The target is a DUF192 domain-containing protein from Cyanobacteriota.

Target sequence: MLSALVLGAGCGPTPSTTEPPATTDNAPSTPTATETPMADPRGQQLAVTAVTTLGGEEIFLEVAATPQQQALGLMYRDALPSDRGMLFPMGRSRPVSFWMKNVPVALDMVFVHQGQIVGLIEAPPCTADPCPTYGPGSQLVDQVIELRAGRAAELGLAVGDEVVIREVGE

Starting nanobody, numbered sequentially along the chain: EVQLVESGGGVVQPGRSLRLSCAASGFTLIYFTMHWVRQAPGKGLEWIGNIEAGGTKKYNPSLKSLVTISRDDSTNTLYLQMNSLRAEDTAIYYCARADTRTPIPVYWGKGTLVTVSS

Predicted structure:
């Protein structure tokens, strides 16, 4: 059972440099320049360097390649476009669990092992500590894709479906 | 590789204070939830508290007045300050790091033994 709860966007109305310093260190991979002033600056935007076809549609993936990028993930970000996701390469196959701490919108989590979906979970925002975690139990995972909530259903994804992720040029 | 090395344990008299250290390598400590956990002889693990990436600290309510967690970003080191130590605080003390997307500790140090005896 998933609860849809409201996450408060971190708003620092005091303009002095009181922003939490830890979150600003995660922006080195953020593309320069033209981000709208309405985006929460604690969020990250990562390079789209991968693509996958899910349910017959191309999904372009921002890749969280470093542990720091994975730790921040989609925290503080508005809903992804329908043709976008974030890829978390987990390295060696292992059981994983993901939480929704500081994620202001619901997400679909697609857990992948050896090119097959092993779990599909729609997770709501976390509004109270402790935040729950989500994952396919003890099953091994080597990649996770996060999409806007509801997208996995729109694409007709199911456990066992093939997932092929390709690198794309710049 | 993720490595966590606890230090600062030893024999200490009741009523004294002790500061434990956890040197972290292979990752930048401030981006992860970090935990202190202890295990007294013959008992299960007891969570002491944590510090989240943003600096928020949480403590086991039964220990909150006796312990303080802190970190030093320049040395990539986590600390546990313990005050007014009692014999029941004798335990192996572990630091642990969560995985990238969870508060659940998955990388553990080997621990440091604290013995409180007169």
């Amino acid at each position: 059972m998933l609860s849809a709860l409201v996450l408060g966007a971190g708003c620092g109305p005091t303009p002095s440099t009181t922003e939490p310093p830890a979150t600003t260190d995660n922006a080195p991979s953020t593309p320069t320049a033209t981000e709208t002033p309405m985006a929460d600056p604690r969020g990250q935007q990562l390079a789209v360097t991968a693509v996958t076809t899910l349910g017959g549609e191309e999904i372009f993936l921002e890749v969280a390649a470093t542990p720091q990028q994975q730790a921040l993930g989609l925290m503080y970000r508005d809903a992804l476009p329908s043709d976008r996701g974030m890829l978390f390469p987990m390295g060696r196959s292992r059981p994983v669990s993901f939480w929704m701490k500081n994620v202001p919108v619901a997400l679909d989590m697609v857990f992948v092992h050896q090119g097959q979906i092993v779990g599909l979970i729609e997770a709501p925002p976390c509004t109270a500590d402790p935040c729950p975690t989500y994952g396919p139990g003890s099953q091994l995972v080597d990649q996770v894709i996060e999409l806007r909530a509801g997208r996995a259903a729109e694409l007709g994804l199911a456990v066992g479906d093939e997932v092929v992720i390709r690198e794309v040029g710049e | 590789e993720v490595q966590l090395v606890e230090s600062g344990g030893g024999v200490v008299q009741p009523g004294r204070s002790l500061r434990l250290s956890c040197a972290a390598s292979g990752f930048t400590l401030i981006y992860f939830t970090m935990h202190w956990v202890r295990q007294a002889p013959g008992k299960g693990l007891e969570w002491i508290g944590n510090i989240e990436a943003g600096g928020t600290k949480k403590y086991n309510p039964s220990l909150k007045s006796l312990v303080t967690i802190s970190r030093d970003d320049s040395t990539n080191t986590l600390y546990l300050q313990m005050n007014s130590l009692r014999a029941e605080d004798t335990a192996i003390y572990y630091c642990a790091r969560a995985d990238t997307r969870t508060p659940i500790p998955v990388y553990w140090g080997k621990g440091t033994l604290v013995t409180v005896s007169s």

All structures and effects described here come from computed predictions of the interface, not from measurement.

The first mutant, R101S, is predicted to weaken binding greatly. In the starting design, Arg101 of the binder's CDR3 hydrogen-bonds to the backbone of target Gln70, Ala71 and Trp99 and lies against target Phe88 and Phe98. Its own backbone also pairs with that of Trp99. With serine there, the binder cannot be placed reliably, probably because so short a side chain cannot span the aromatic rings and reach the backbone groups. The starting design remains the current lead.

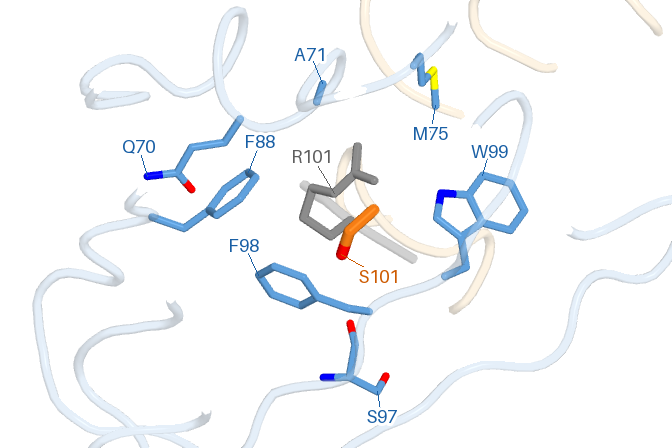
R101S laid onto the earlier design's pose, with the old side chain gray, the new one orange, and target residues including Gln70, Phe88, Phe98 and Trp99 blue. Here and below, any dashes link polar atoms that lie close in one sampled model; the text goes by what most predictions agree on, which may be fewer bonds.

A53Y, in CDR2, comes out ahead in the prediction. Alanine has no consistent partner on the target, whereas tyrosine rests against target Leu72 and Met75. The binder shifts, and its Arg101 gains packing against target Gln70. The likely benefit is that a large ring covers hydrophobic surface that a methyl group cannot reach. This mutant becomes the current lead.

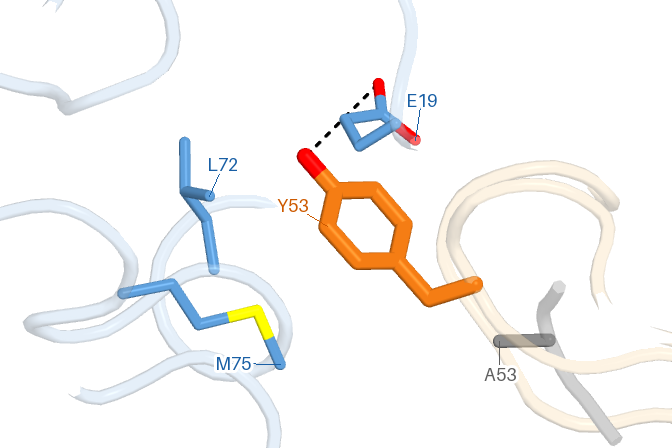
The A53Y change with target Glu19, Leu72 and Met75.

With G54D, at the next CDR2 position, predicted affinity is lower. Glycine makes no lasting contact, while aspartate forms a salt bridge with target Lys101 in a shifted pose. An attractive new pair need not improve the whole interface. Glycine allows backbone shapes that other residues adopt poorly, and losing that freedom may cost more than the bridge returns. The change is dropped.

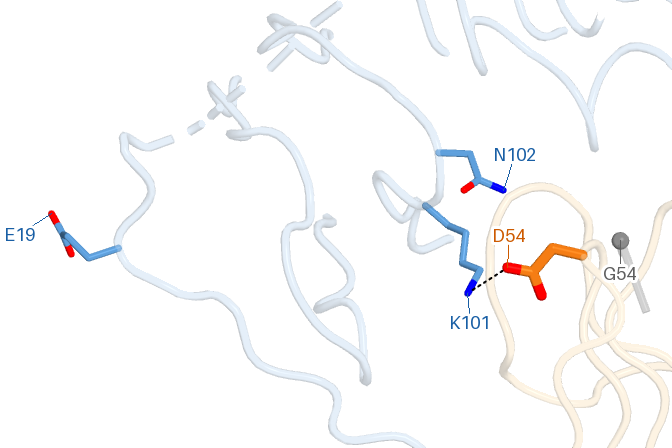
The G54D change with target Glu19, Lys101 and Asn102.

F32Q, in CDR1, is far inferior by the score. In the current lead, binder Phe32 sits against Pro67, in a helix of the target, but the glutamine mutant has no dependable predicted arrangement. Aromatic faces pack well on proline rings, and a flexible, polar amide is probably a poor substitute. Phenylalanine stays.

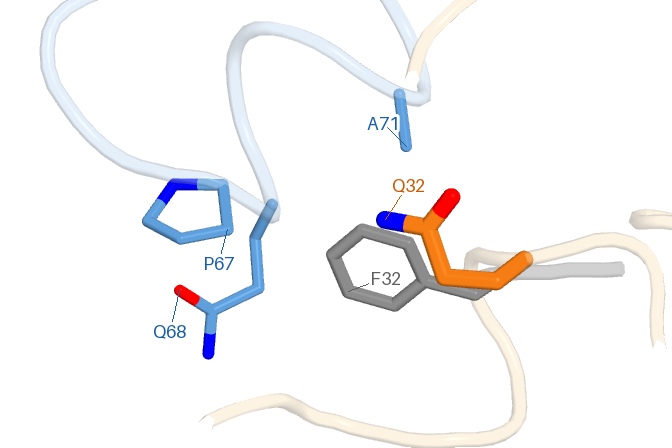
The F32Q change beside target Pro67, Gln68 and Ala71.

F32Y, at the same position, is predicted to strengthen binding. Tyrosine preserves the aromatic ring and its contact with target Pro67. Elsewhere, binder Arg101 loses its side-chain hydrogen bond to the backbone of target Trp99. The added hydroxyl has no evident partner, so the contacts do not explain the gain. The current lead now carries A53Y and F32Y.

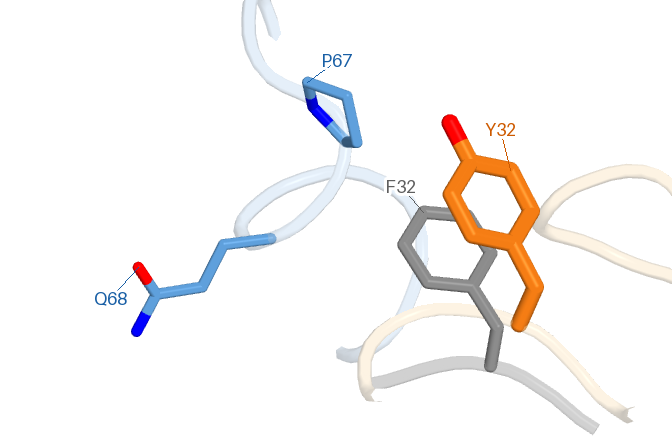
The F32Y change beside target Pro67 and Gln68.

Tried on this new background, G54D comes out far behind. Neither glycine nor aspartate holds a contact with the target here, so the earlier salt bridge is absent. The binder shifts and its Arg101 regains the hydrogen bond to the backbone of target Trp99, which is evidently not enough to compensate. A cost in CDR2 loop shape remains plausible, and Gly54 is retained.

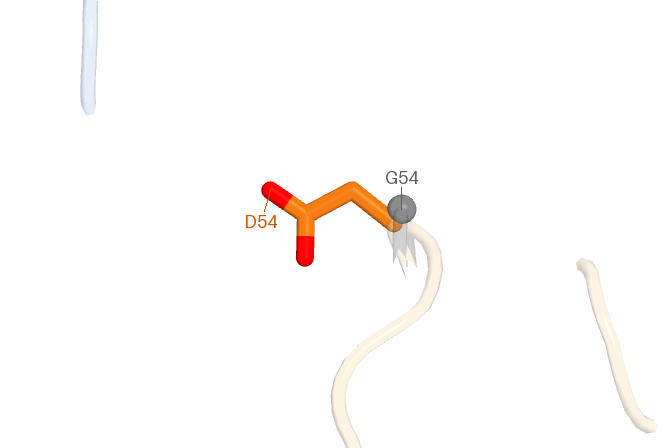
G54D with the old binder laid onto the new pose and no target residue near enough to draw.

R101G is expected to hurt badly. In the current lead, this CDR3 arginine donates hydrogen bonds to the backbone of target Gln70 and Ala71, presses against Gln70, Phe88 and Phe98, and pairs backbone to backbone with Trp99. Glycine could in principle keep that pairing, yet the prediction finds no convincing way to seat the mutant. This suggests that the side chain is what anchors the loop. The current lead is unchanged.

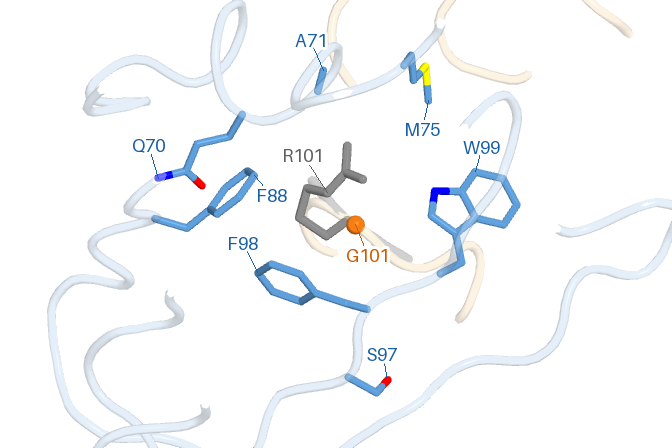
R101G laid onto the earlier design's pose, among target residues including Gln70, Ala71, Phe88, Phe98 and Trp99.

Predicted affinity is also much lower for R101N. Asparagine can donate hydrogen bonds, but it lacks the length and positive charge that arginine brings to the target's backbone groups and phenylalanine rings. Once more the binder's placement is uncertain. Taken with serine and glycine, this implies that polarity alone is not enough, although it does not separate the need for reach from the need for charge. Arg101 stays.

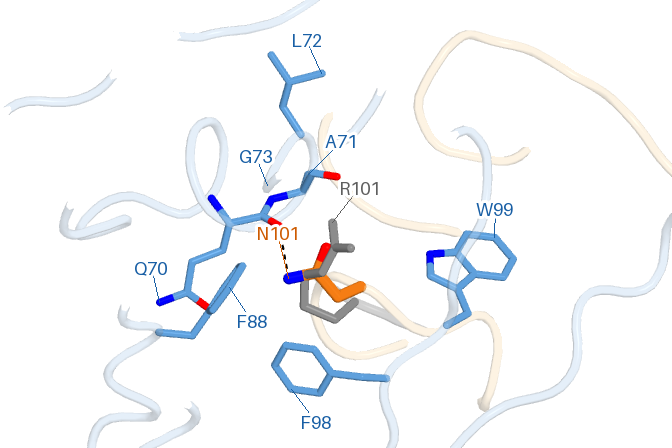
The R101N change among target residues including Gln70, Ala71, Phe88, Phe98 and Trp99.

P103L, further along CDR3, is predicted to weaken binding sharply. Binder Pro103 lies against target Trp99, whereas the leucine mutant adopts a different pose in which the new side chain has no regular partner. Leucine is hydrophobic too, so the loss may reflect proline's compact ring or the restraint it puts on the backbone. The change is not kept.

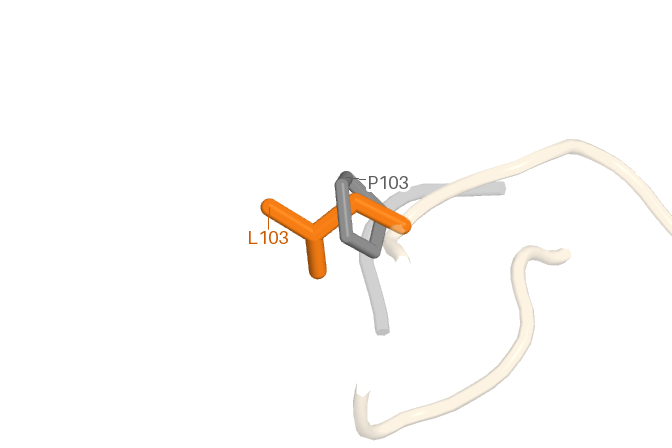
P103L with the old binder laid onto the new pose and no target residue close enough to show.

P103V likewise falls far behind the current lead in the prediction. Valine is nearer to proline in size, but this mutant gives no trustworthy pose in which to look for the contact with target Trp99. Both aliphatic replacements point to the same inference: proline's ring supplies a shape that hydrophobicity alone cannot. Proline is retained.

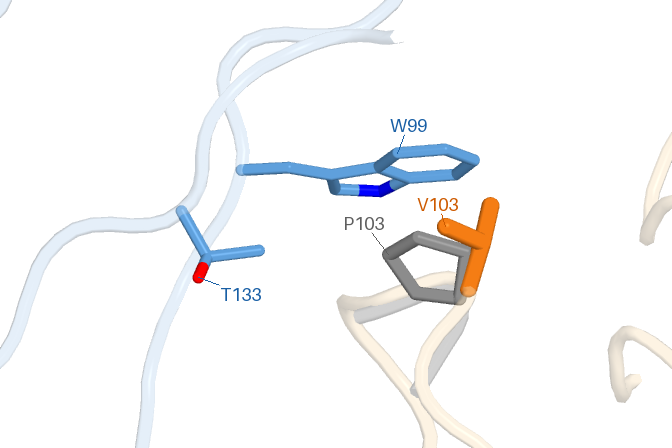
P103V laid onto the earlier design's pose, with target Trp99 and Thr133.

I104S, also in CDR3, is markedly inferior by the score. Binder Ile104 leans on target Thr133 in the current lead, and serine keeps no such contact. Threonine offers a methyl group for nonpolar packing, which probably suits isoleucine better than a small polar residue. Isoleucine may also help support the loop, and it stays in place.

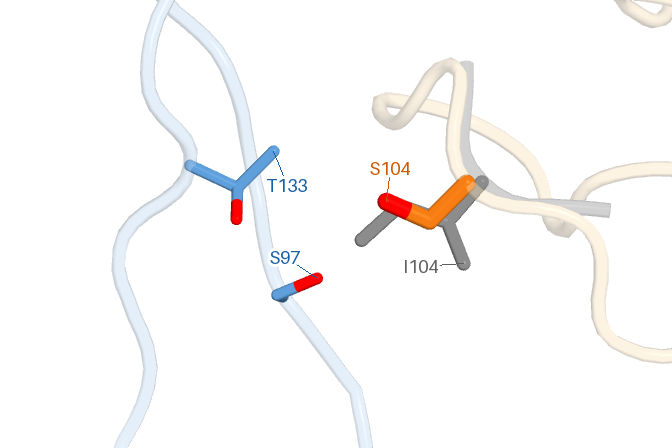
The I104S change with target Ser97 and Thr133.

Back in CDR1, Y32R is expected to hurt a great deal. Arginine loses tyrosine's contact with target Pro67, and as the binder shifts, its neighboring Tyr31 also comes off that proline. Binder Thr102 gains a hydrogen bond to target Ser97, without making up the difference. With glutamine and arginine both well behind the aromatic residues, position 32 appears to need a ring. Tyr32 is kept.

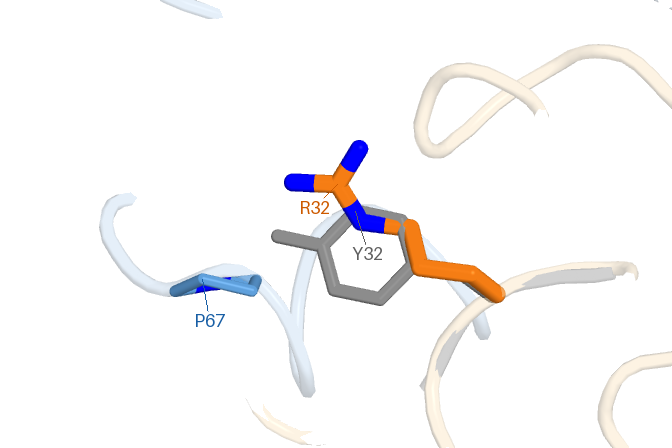
The Y32R change beside target Pro67.

T102S, in CDR3, gives higher predicted affinity. Threonine and serine both only graze target Ser97, Trp99 and Thr133, and the differences appear in the adjacent binder residues. Arg101 recovers its side-chain hydrogen bond to the backbone of target Trp99, while Thr100 gives up its packing against target Pro67 and Gln70. Removing a methyl group may let the loop settle more comfortably, though this exchange of contacts does not clearly explain the gain. T102S joins A53Y and F32Y in the current lead.

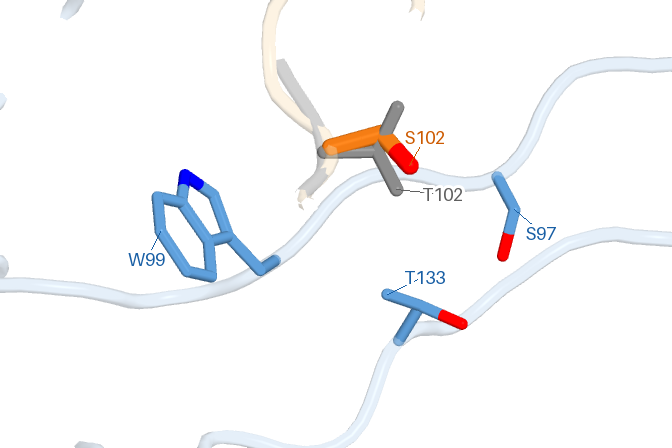
The T102S change with target Ser97, Trp99 and Thr133.

On this lead, G54D is predicted to weaken binding severely. Glycine again has no stable target contact, and aspartate merely brushes target Tyr76 and Asn102. The change has now moved the binder and come out behind on three backgrounds, with or without a salt bridge. That pattern fits a cost within CDR2 better than a clash with one particular target residue. Glycine stays.

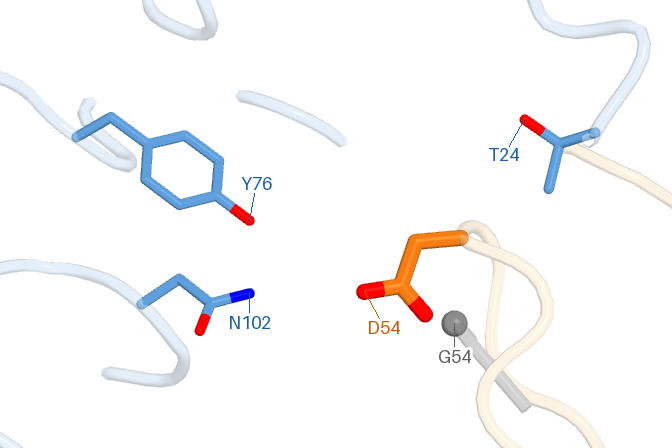
The G54D change with target Thr24, Tyr76 and Asn102.

Y53F leaves predicted affinity about the same. Phenylalanine at this CDR2 position covers target Ala71, Leu72 and Met75, just as tyrosine does in the current lead. Because the two differ only by a hydroxyl, the comparison suggests that the ring accounts for the benefit of A53Y. The current lead keeps tyrosine.

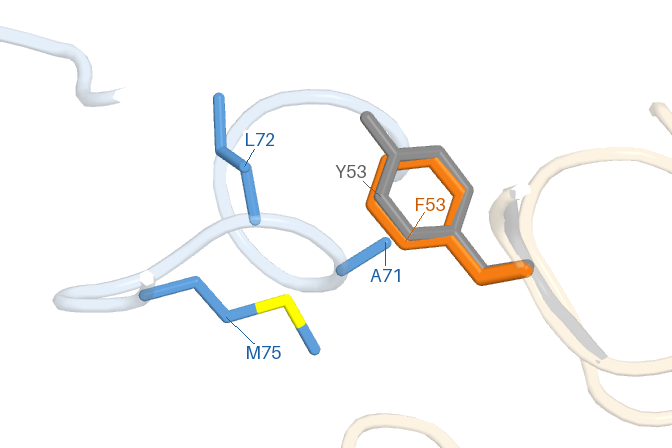
Y53F with the old binder laid onto the new pose, beside target Ala71, Leu72 and Met75.

T33V, in CDR1, comes out roughly level in the prediction. Threonine only skims target Trp99, while valine, which has a methyl in place of the hydroxyl, packs against it. The pose also shifts, and binder Arg101 loses its hydrogen bond to the backbone of target Gln70. The gain and loss may cancel, and the change is not carried forward.

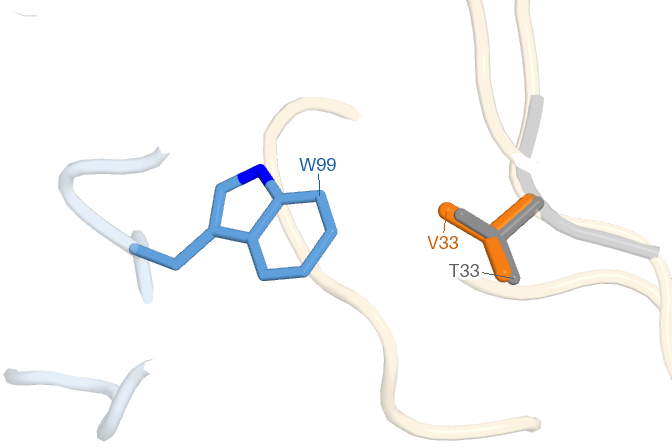
The T33V change beside target Trp99.

The best design of the series combines F32Y, A53Y and T102S. It is far superior to the start by the score, and its interface is predicted with confidence.

Final sequence: EVQLVESGGGVVQPGRSLRLSCAASGFTLIYYTMHWVRQAPGKGLEWIGNIEYGGTKKYNPSLKSLVTISRDDSTNTLYLQMNSLRAEDTAIYYCARADTRSPIPVYWGKGTLVTVSS

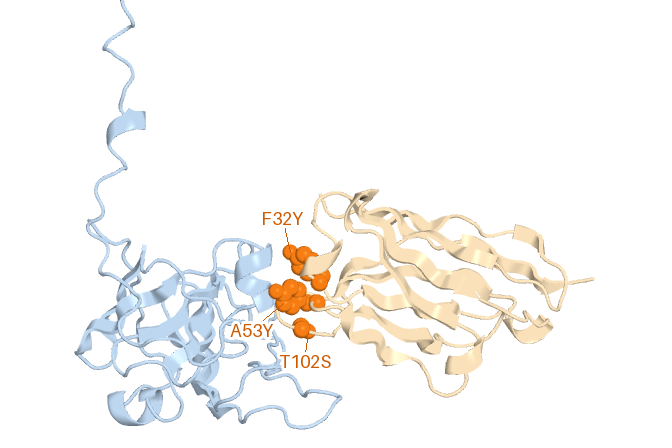
The whole final complex, with the target pale blue, the binder pale orange and the side chains that differ from the start as orange spheres.

Against this target, the predictions favor a binder anchored through CDR3. Position 101 calls for arginine, which in the final design lies against target Gln70, Phe88 and Phe98 and hydrogen-bonds to the backbone of Gln70 and Trp99. Serine is preferred to threonine at binder position 102, proline at 103 fits against target Trp99 and Thr133, and isoleucine is much preferred to serine at 104.

The other loops do best in the predictions with aromatic rings facing the target's helix and the residues just beyond it: tyrosine at binder position 32 against target Pro67, and tyrosine or phenylalanine at 53 against target Ala71, Leu72 and Met75. Binder position 33 accepts threonine or valine.

Polar contacts complete the modelled interface. Binder Tyr31 and Thr100 hydrogen-bond to target Gln68 and Gln70, respectively, and binder Glu52, Lys58 and Asp99 form salt bridges with target Lys101, Asp129 and Arg94, in that order. No mutant changes these positions, so their individual importance is untested.

In the binder, the predictions disfavor shortening Arg101, replacing the ring at 32 with a flexible polar or charged chain, exchanging Pro103 for leucine or valine, and putting aspartate in place of Gly54, even where it offers a salt bridge.